# Changing an Antibody Against a DUF370 Domain-Containing Protein: Questions and Answers

The target is a DUF370 domain-containing protein from Thermaerobacter.

Target sequence: MFLHIGSDAILPCREIVAILDAELLRHSQAVRDLVALQQLEKRVTDLSGGQPRSIVVADRGIFLSPISVLTLRRRGNVLLTEGTAPAR

Starting antibody Fv, with heavy chain (HC) and light chain (LC) each numbered sequentially: VH: QVQLQESGPGLVAPSQSLSITCTVSGFSLTSYTVNWVRQPPGKGLEWLGMITTVGRTGYNSALKSRLSISKDNSKSQVFLKMNSLHTDDTARYYCARDEIMSLLYWGQGTTVTVSS VL: DIVLTQSPASLSASVGETVTITCRASGNVSFFLAWYQQKQGKSPQLLVYYAKYLADGVPSRFSGSGSGTQYSLKINSLQPDDFGSYYCQHTSPPSTFGGGTKLEIK

Modelled complex:
């Protein structure tokens, strides 16, 4: 089970911990600290060209996605309703 | 009200160590990352490092071998230590609260002169 | 580490003019870029965060723009209070500052 998260990037659904709104970079210190800690480890990938709509938190790091949270969650929910359970 | 205040030694000899304390008020060190920045006389700003809410640190790569940042949350203090001082380390040293991945609240800074 | 090159290093302008200061990065900084103003003898003050958002209390005649490796700070209709030094910052740790731009009254 894989989810497209922007550009040519694909993640296994079981590696996805959370899908967050990019506006949390402005409104949540906890999200900013999470991103900063991953930046120290060089584990932040910008897929959005500087215009993120969502923040995909995964086991391997953080992905800044141009795709909205709602769209990514709908893609995940379609996979669930097609008889495939997510691994997490 | 958010305040940061740096306290340092003023004058230090070359090859010695620098210790500066940033005392904060109006917020908790468990809630905000603090950064250190310096500015040599008549020159630009240079980022030194940071300490996160959970105590992880990041450093300027050129200075990393000489820098150590730590904090005491209960005392509301952040500490900067720099070893093996050179005259080039003469600068005004600032601490600043990281907000929105940018430095909104700054201390007034403390001047450190490294001279024989 | 990312190197930020600011242009120009210094600039003379008159009150009422519009000026643009640029910041070029040695690699993609996404939107993790801030702008600061510093008046002589004072601590820096945040103007712009995430490349384009104004900090609270910053007049709307300031604007930030850019993406990738190329960023700009624009100041419309310069006021006497706008003269000083300006710095860009790549805010992703390990962080870096640009070399600065001194804006002087003509």
């Amino acid at each position: 089970m894989f989810l497209h998260i922007g550009s040519d990037a694909i993640l296994p659904c079981r590696e996805i911990v959370a899908i967050l709104d990019a506006e949390l970079l402005r409104h949540s210190q906890a999200v900013r600290d999470l991103v900063a800690l991953q930046q120290l480890e060089k584990r932040v990938t910008d897929l959005s060209g500087g215009q993120p709509r969502s923040i995909v938190v995964a086991d391997r790091g953080i992905f800044l996605s141009p795709i909205s949270v709602l769209t990514l969650r709908r893609r995940g929910n379609v996979l669930l309703t097609e008889g495939t359970a997510p691994a997490r | 009200q958010v305040q940061l205040q740096e306290s340092g030694p003023g004058l230090v000899a070359p090859s010695q160590s620098l210790s500066i304390t940033c005392t904060v008020s109006g917020f908790s060190l468990t809630s905000y990352t603090v950064n250190w920045v310096r500015q040599p006389p008549g020159k630009g700003l240079e980022w030194l490092g940071m300490i996160t809410t959970v105590g992880r640190t990041g450093y300027n790569s050129a200075l990393k071998s000489r820098l150590s940042i730590s904090k005491d949350n209960s005392k509301s203090q952040v500490f900067l230590k720099m070893n093996s001082l050179h005259t080039d380390d003469t600068a005004r040293y600032y601490c600043a609260r990281d907000e929105i991945m940018s430095l909104l609240y700054w201390g007034q800074g403390t001047t450190v002169t490294v001279s024989s | 580490d990312i190197v930020l090159t600011q242009s120009p290093a210094s600039l003379s302008a008159s009150v009422g003019e519009t000026v643009t200061i640029t910041c070029r990065a040695s690699g993609n900084v996404s939107f993790f870029l801030a702008w600061y103003q510093q008046k002589q003898g004072k601590s820096p003050q945040l103007l712009v965060y995430y490349a384009k958002y104004l900090a609270d209390g910053v007049p709307s005649r300031f604007s930030g723009s850019g993406s990738g490796t190329q960023y700009s700070l624009k100041i419309n209709s310069l006021q006497p209070d706008d003269f000083g030094s300006y710095y860009c910052q790549h805010t992703s740790p390990p962080s870096t500052f640009g070399g600065g731009t001194k804006l002087e009254i003509k």

All structures here are computed models, and whether a change strengthens, weakens or preserves binding is also a computed judgment, not a measurement.

## LC F31V

Q: LC Phe31 sits in the CDR-L1 loop, against the target's Leu25, Gly50 and Pro52. What happens when the design replaces this aromatic ring with valine?

A: The change is expected to hurt binding, so the starting antibody remains the best design so far. Val31 keeps only the target's Pro52, and HC Met101 loses its contact with the target's Ala36. The likely reason is size: valine is too small to cover the surface that phenylalanine covered.

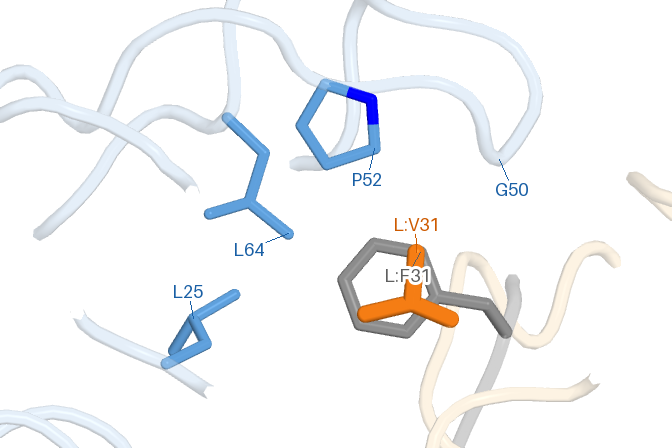
Close-up of LC F31V, with the old side chain gray, the new one orange and the target's Leu25, Gly50, Pro52 and Leu64 blue. Throughout, dashed lines are the polar contacts of just the one model drawn; the text follows the consensus of the predictions, so the two can differ.

## HC V54I

Q: HC Val54, in CDR-H2, only grazes the target's Leu37. Does the slightly larger isoleucine make a difference?

A: Predicted binding is essentially unchanged, and the best design so far stays as it was. Ile54 grazes the target's Leu37 just as valine did. Both side chains are greasy and similar in size, which probably explains the neutral result.

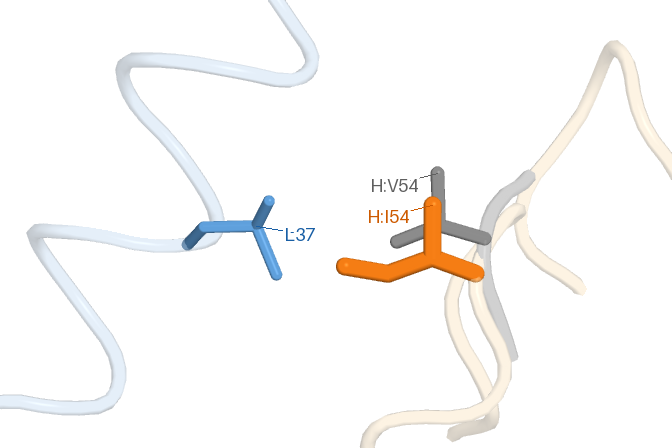
Close-up of HC V54I, with the target's Leu37.

## HC T52L

Q: HC Thr52, also in CDR-H2, rests against the target's Leu37. How does the design fare with leucine here?

A: It is superior by the score, and Leu52 is carried forward in the new best design so far. Leu52 reaches the target's Ala36, Leu37 and Leu40, and HC Arg56 now also touches Leu40. There are costs: HC Thr33 loses its hydrogen bond to the target's Asp33, and HC Met50 loses Leu40. The gain probably comes from a larger, greasy side chain meeting a greasy patch.

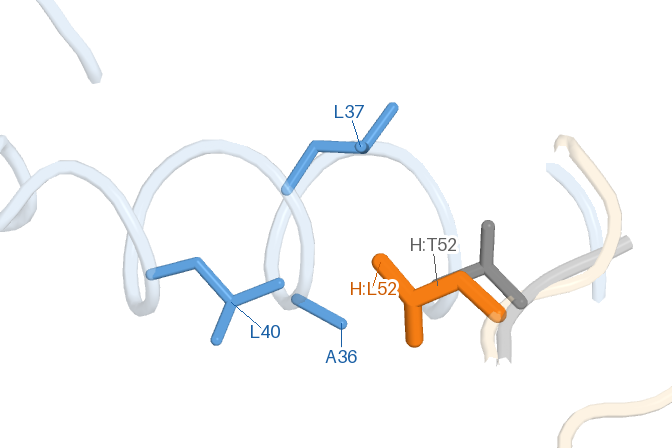
Close-up of HC T52L, with the target's Ala36, Leu37 and Leu40.

## HC R56L

Q: HC Arg56, in CDR-H2, lies along the target's Leu37 and Leu40 and forms a salt bridge with the target's Glu41. Can leucine take over?

A: The change is computed to be unfavorable and is dropped. Leu56 still touches the target's Leu37, but the contact with Leu40 and the salt bridge are gone. Leucine has no charge to pair with Glu41, and that loss is the likely reason.

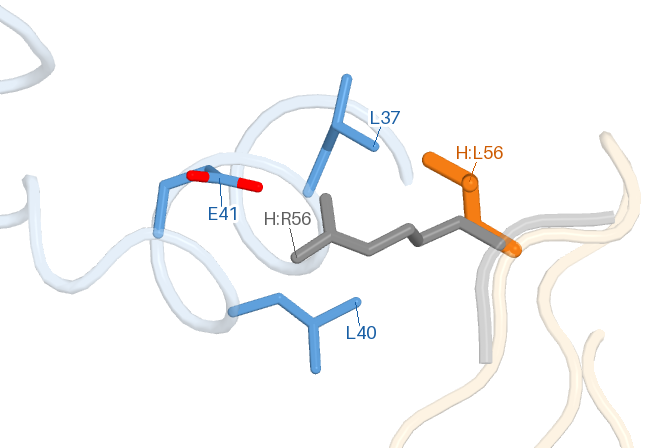
Close-up of HC R56L, with the target's Leu37, Leu40 and Glu41.

## LC Y50S

Q: LC Tyr50, in CDR-L2, lies against the target's Leu25 and Arg26, and its side chain hydrogen-bonds to the backbone of Leu25. What if it becomes serine?

A: By the score this design is inferior, and Tyr50 stays. Ser50 only grazes the target's Arg26. Some contacts appear elsewhere: HC Thr33 hydrogen-bonds to the target's Asp33, HC Asp98 forms a salt bridge with Arg32, and HC Met101 reaches Leu25. Meanwhile, HC Leu52 loses Leu40, and Met101 loses Val35 and Ala36. Serine is probably too small to replace the ring's broad contact.

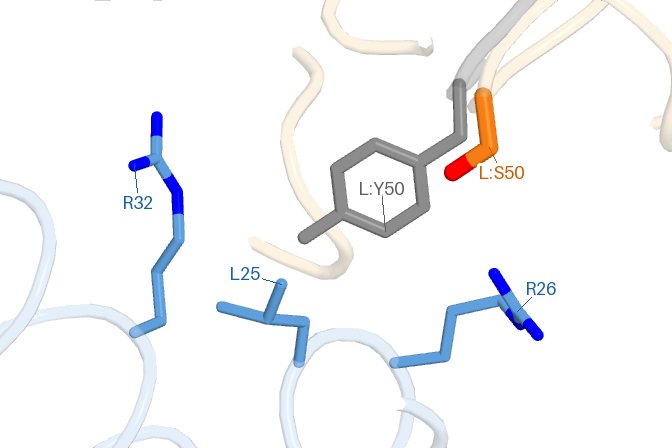
Close-up of LC Y50S, with the target's Leu25, Arg26 and Arg32.

## LC Y53W

Q: LC Tyr53, in CDR-L2, rests on the target's Arg26. Does a larger aromatic residue, tryptophan, change the prediction?

A: Hardly at all: the two designs are computed to bind about equally well, and the best design so far keeps Tyr53. Trp53 makes the same contact with the target's Arg26. A flat aromatic ring beside a positively charged side chain is a common pairing, and either residue seems able to supply it.

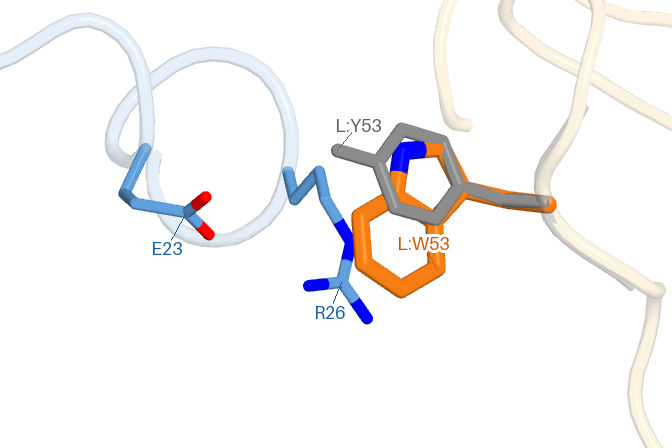
Close-up of LC Y53W, with the target's Glu23 and Arg26.

## HC D98G

Q: HC Asp98 belongs to CDR-H3 but makes no lasting contact with the target. Is it safe to replace it with glycine?

A: The change is expected to hurt binding badly, and it is not kept. Gly98 merely grazes the target's Gln29. The losses fall on the other chain: LC Phe31 no longer touches the target's Leu25 and Pro52, and LC Tyr50 loses its hydrogen bond to the backbone of Leu25. Direct contacts at position 98 do not explain this. Glycine may make the loop more flexible, but that is only a possibility.

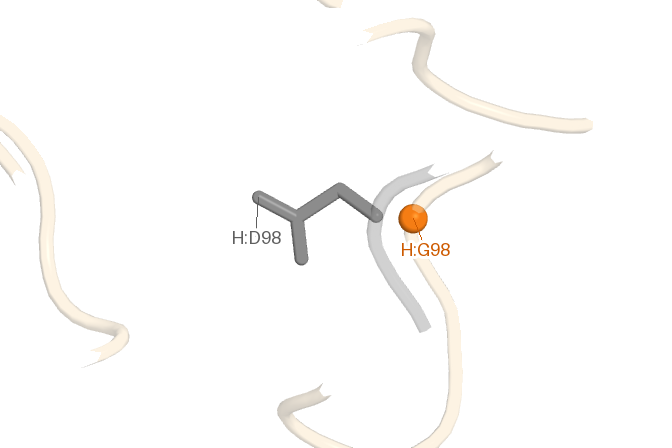
Close-up of HC D98G, where no target residue is close enough to be drawn.

## HC G58F

Q: HC Gly58, in CDR-H2, has only a slight brush with the target's Leu40. What does a large phenylalanine do here?

A: This design is far inferior by the score, so Gly58 stays. Phe58 does contact the target's Leu37 and Leu40, but the whole modelled binder shifts. HC Thr33 gains hydrogen bonds to the target's Gln29 and Asp33, and HC Leu52 touches Asp33. In exchange, Leu52 gives up Ala36 and Leu40, and HC Arg56 gives up Leu40. The bulky ring probably does not fit without disturbing its neighbors.

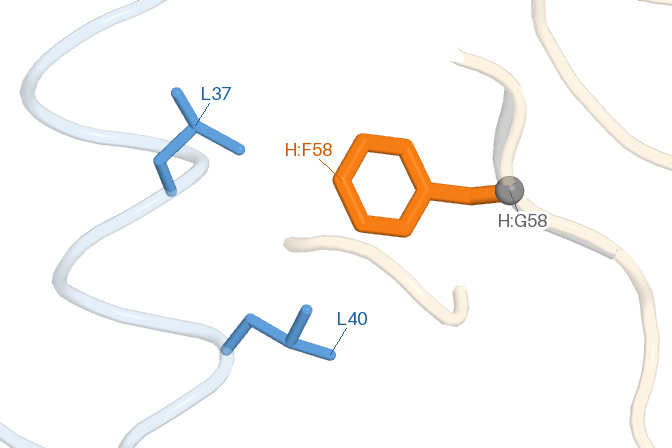
Close-up of HC G58F, with the old binder laid onto the new pose and the target's Leu37 and Leu40 drawn.

## LC F32W

Q: LC Phe32, in CDR-L1, contacts the target's Val35 and Leu64. What follows from enlarging it to tryptophan?

A: The change is computed to be favorable, and Trp32 joins HC Leu52 in the new best design so far. Trp32 keeps both contacts and adds the target's Leu25, while its neighbor LC Phe31 now touches Leu64. A larger aromatic surface probably covers more of this greasy area.

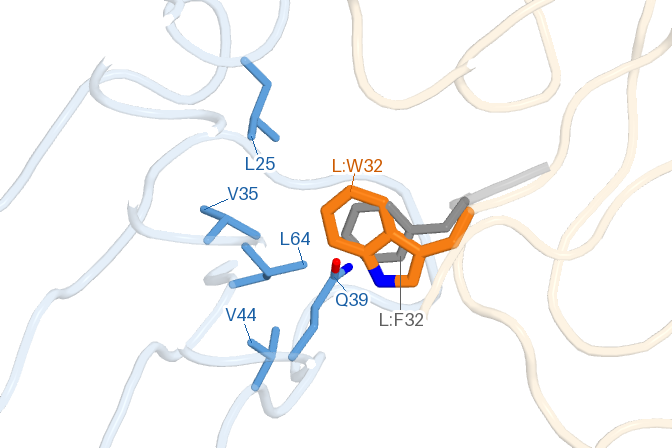
Close-up of LC F32W, with the target's Leu25, Val35, Gln39, Val44 and Leu64.

## HC M101H

Q: HC Met101, in CDR-H3, lies against the target's Arg32, Val35 and Ala36. Can histidine stand in for it?

A: The score sees little difference, so Met101 remains in the best design so far. His101 keeps the target's Arg32 and Val35, loses Ala36 and gains a hydrogen bond to Gln39. HC Ile100 also comes to rest on Arg32. It looks like an even trade of greasy contact for polar contact.

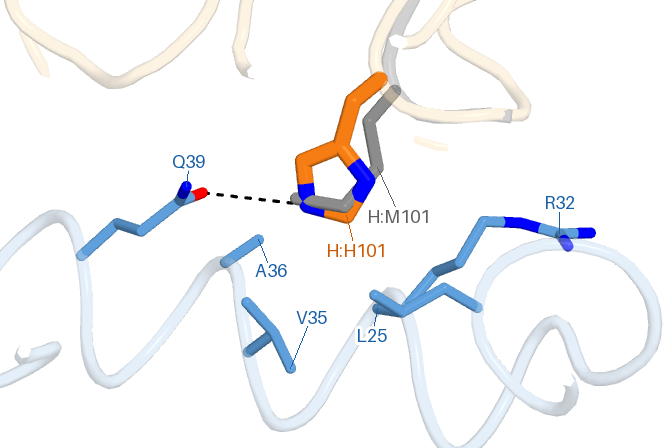
Close-up of HC M101H, with the target's Leu25, Arg32, Val35, Ala36 and Gln39.

## HC L52Y

Q: HC Leu52, in CDR-H2, touches the target's Ala36, Leu37 and Leu40. Would tyrosine, which is larger and carries a hydroxyl, serve as well?

A: It is computed to be strongly unfavorable, and Leu52 stays. The modelling finds no placement of this design on the target that can be trusted, so there are no new contacts to interpret. Tyrosine's extra bulk may be the problem, but the model cannot confirm it.

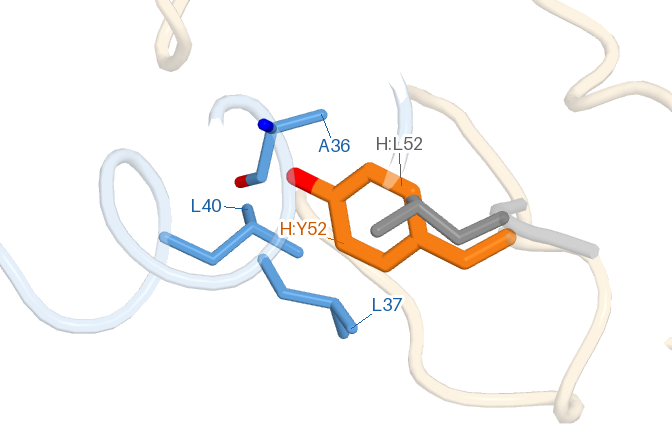
Close-up of HC L52Y, with the variant laid onto the earlier design's pose and the target's Ala36, Leu37 and Leu40 drawn.

## LC S92D

Q: LC Ser92, in CDR-L3, just reaches the target's Gln39. What does a negatively charged aspartate do in its place?

A: Binding is expected to suffer greatly, and the change is discarded. Yet Asp92 contacts the target's Gln39 more fully than serine does, so the contacts do not explain the result. The added negative charge is a possible cause, but an unproven one.

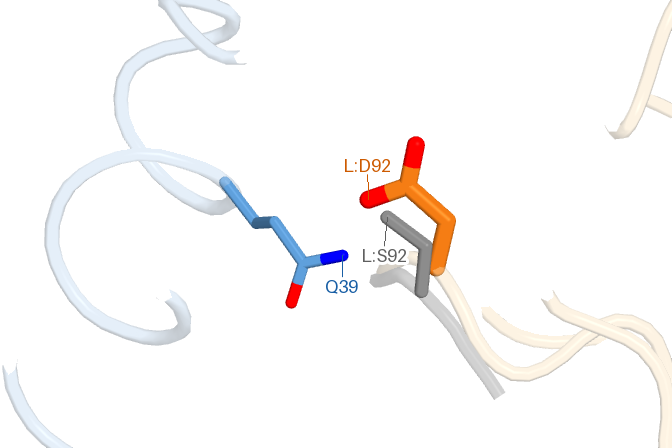
Close-up of LC S92D, with the target's Gln39.

## LC W32E

Q: LC Trp32, in CDR-L1, covers the target's Leu25, Val35 and Leu64. What if a charged glutamate replaces it?

A: The design is much inferior by the score, and Trp32 stays. Glu32 hydrogen-bonds to the target's Gln39 but loses all three greasy contacts. HC Ile100 gains contacts with the target's Arg26 and Ser28, plus a hydrogen bond from its own backbone to Gln29. HC Met101 loses Val35 and Ala36, and LC Ser30 loses its packing against Asp46. A charged side chain is probably a poor match for a greasy surface.

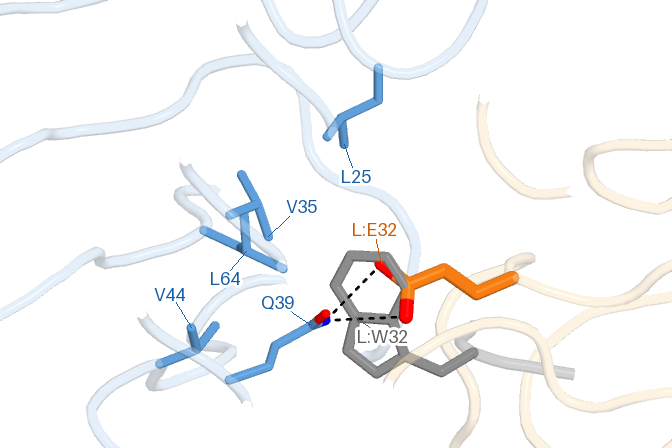
Close-up of LC W32E, with the target's Leu25, Val35, Gln39, Val44 and Leu64.

## LC F31Y

Q: LC Phe31, in CDR-L1, now touches the target's Leu25, Gly50, Pro52 and Leu64. Tyrosine adds only a hydroxyl. Does that matter?

A: It is expected to hurt a great deal, and Phe31 stays. Tyr31 contacts the target's Gly49 and Gly50 but loses Leu25, Pro52 and Leu64. HC Thr53 gains a hydrogen bond to Asp33, and HC Ile100 reaches Arg26. Against that, HC Leu52 loses Leu40, HC Met101 loses Val35, and LC Ser30 loses its packing against Asp46. The polar hydroxyl probably sits poorly among greasy neighbors.

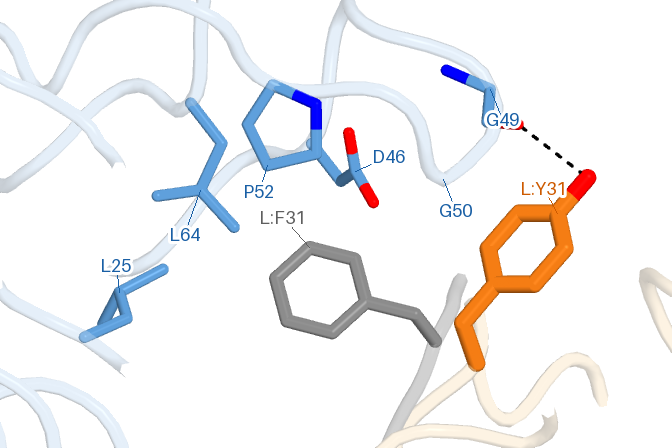
Close-up of LC F31Y, with the target's Leu25, Asp46, Gly49, Gly50, Pro52 and Leu64.

## HC Y32T

Q: HC Tyr32, in CDR-H1, rests on the target's Gln29. How much depends on that ring if threonine replaces it?

A: Very little, according to the prediction: binding is computed to be about the same, and the best design so far keeps Tyr32. Thr32 makes no lasting contact with the target. The contact with Gln29 therefore seems to contribute little.

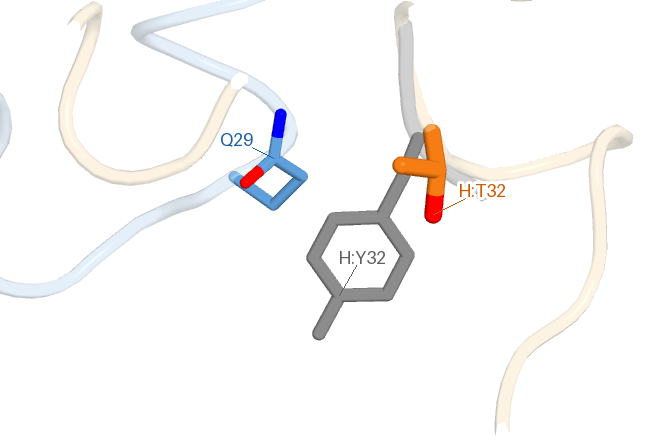
Close-up of HC Y32T, with the target's Gln29.

## LC F31I

Q: LC Phe31 still touches the target's Leu25, Gly50, Pro52 and Leu64. What does isoleucine, greasy but not aromatic, do here beside Trp32?

A: The change is expected to help, and Ile31 enters the new best design so far. Ile31 gives up the target's Leu25 but keeps Gly50, Pro52 and Leu64, and LC Ser92 now rests against Gln39. Isoleucine is probably large and greasy enough to hold this spot without a ring.

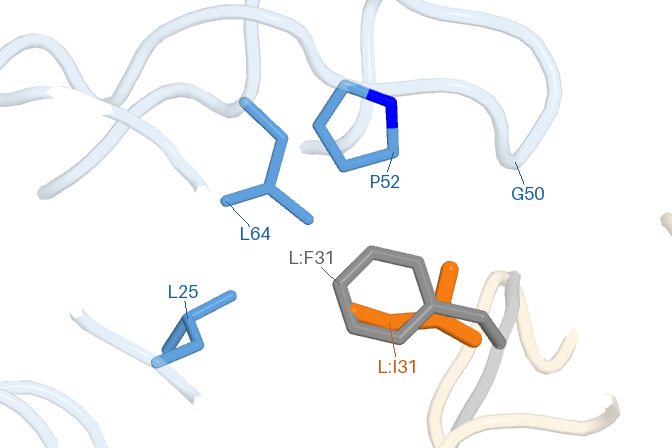
Close-up of LC F31I, with the target's Leu25, Gly50, Pro52 and Leu64.

## The best design overall

The last design is the best overall. It carries HC T52L, LC F32W and LC F31I, and is predicted to bind far better than the starting antibody.

Final sequence: VH: QVQLQESGPGLVAPSQSLSITCTVSGFSLTSYTVNWVRQPPGKGLEWLGMILTVGRTGYNSALKSRLSISKDNSKSQVFLKMNSLHTDDTARYYCARDEIMSLLYWGQGTTVTVSS VL: DIVLTQSPASLSASVGETVTITCRASGNVSIWLAWYQQKQGKSPQLLVYYAKYLADGVPSRFSGSGSGTQYSLKINSLQPDDFGSYYCQHTSPPSTFGGGTKLEIK

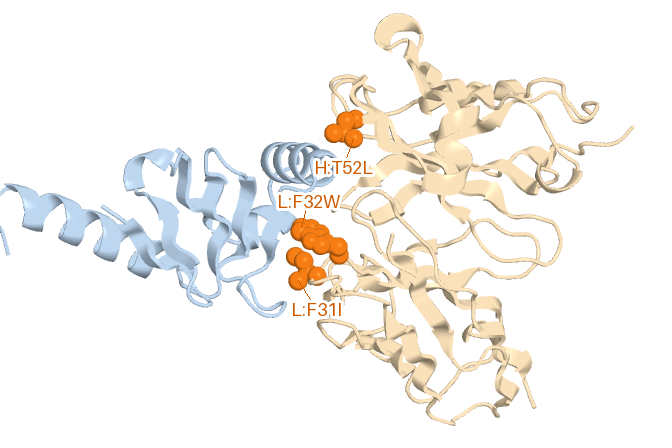
The whole final complex, with the target pale blue, the binder pale orange and the side chains that differ from the start shown as orange spheres.

## What this target wants from a binder

The predictions favor greasy side chains of the right size over the target's greasy patches. At HC 52, leucine suits Ala36, Leu37 and Leu40 better than threonine, while tyrosine fails. At LC 32, a large aromatic suits Leu25, Val35 and Leu64: tryptophan beats phenylalanine, and glutamate does badly. At LC 31, isoleucine is preferred over phenylalanine and tyrosine is poor. Valine also falls short there, though it was tried beside Phe32, not Trp32.

Around these patches, specific partners matter. HC 56 favors arginine, which can pair with Glu41, and LC 50 favors tyrosine over serine beside Leu25 and Arg26.

Other positions are more forgiving. HC 32, HC 54, HC 101 and LC 53 each accept the one substitution tried, with little predicted change.

The predictions advise against a bulky phenylalanine at HC 58, aspartate at LC 92 and glycine at HC 98. The contacts leave the last two largely unexplained, so they are better read as cautions than as rules.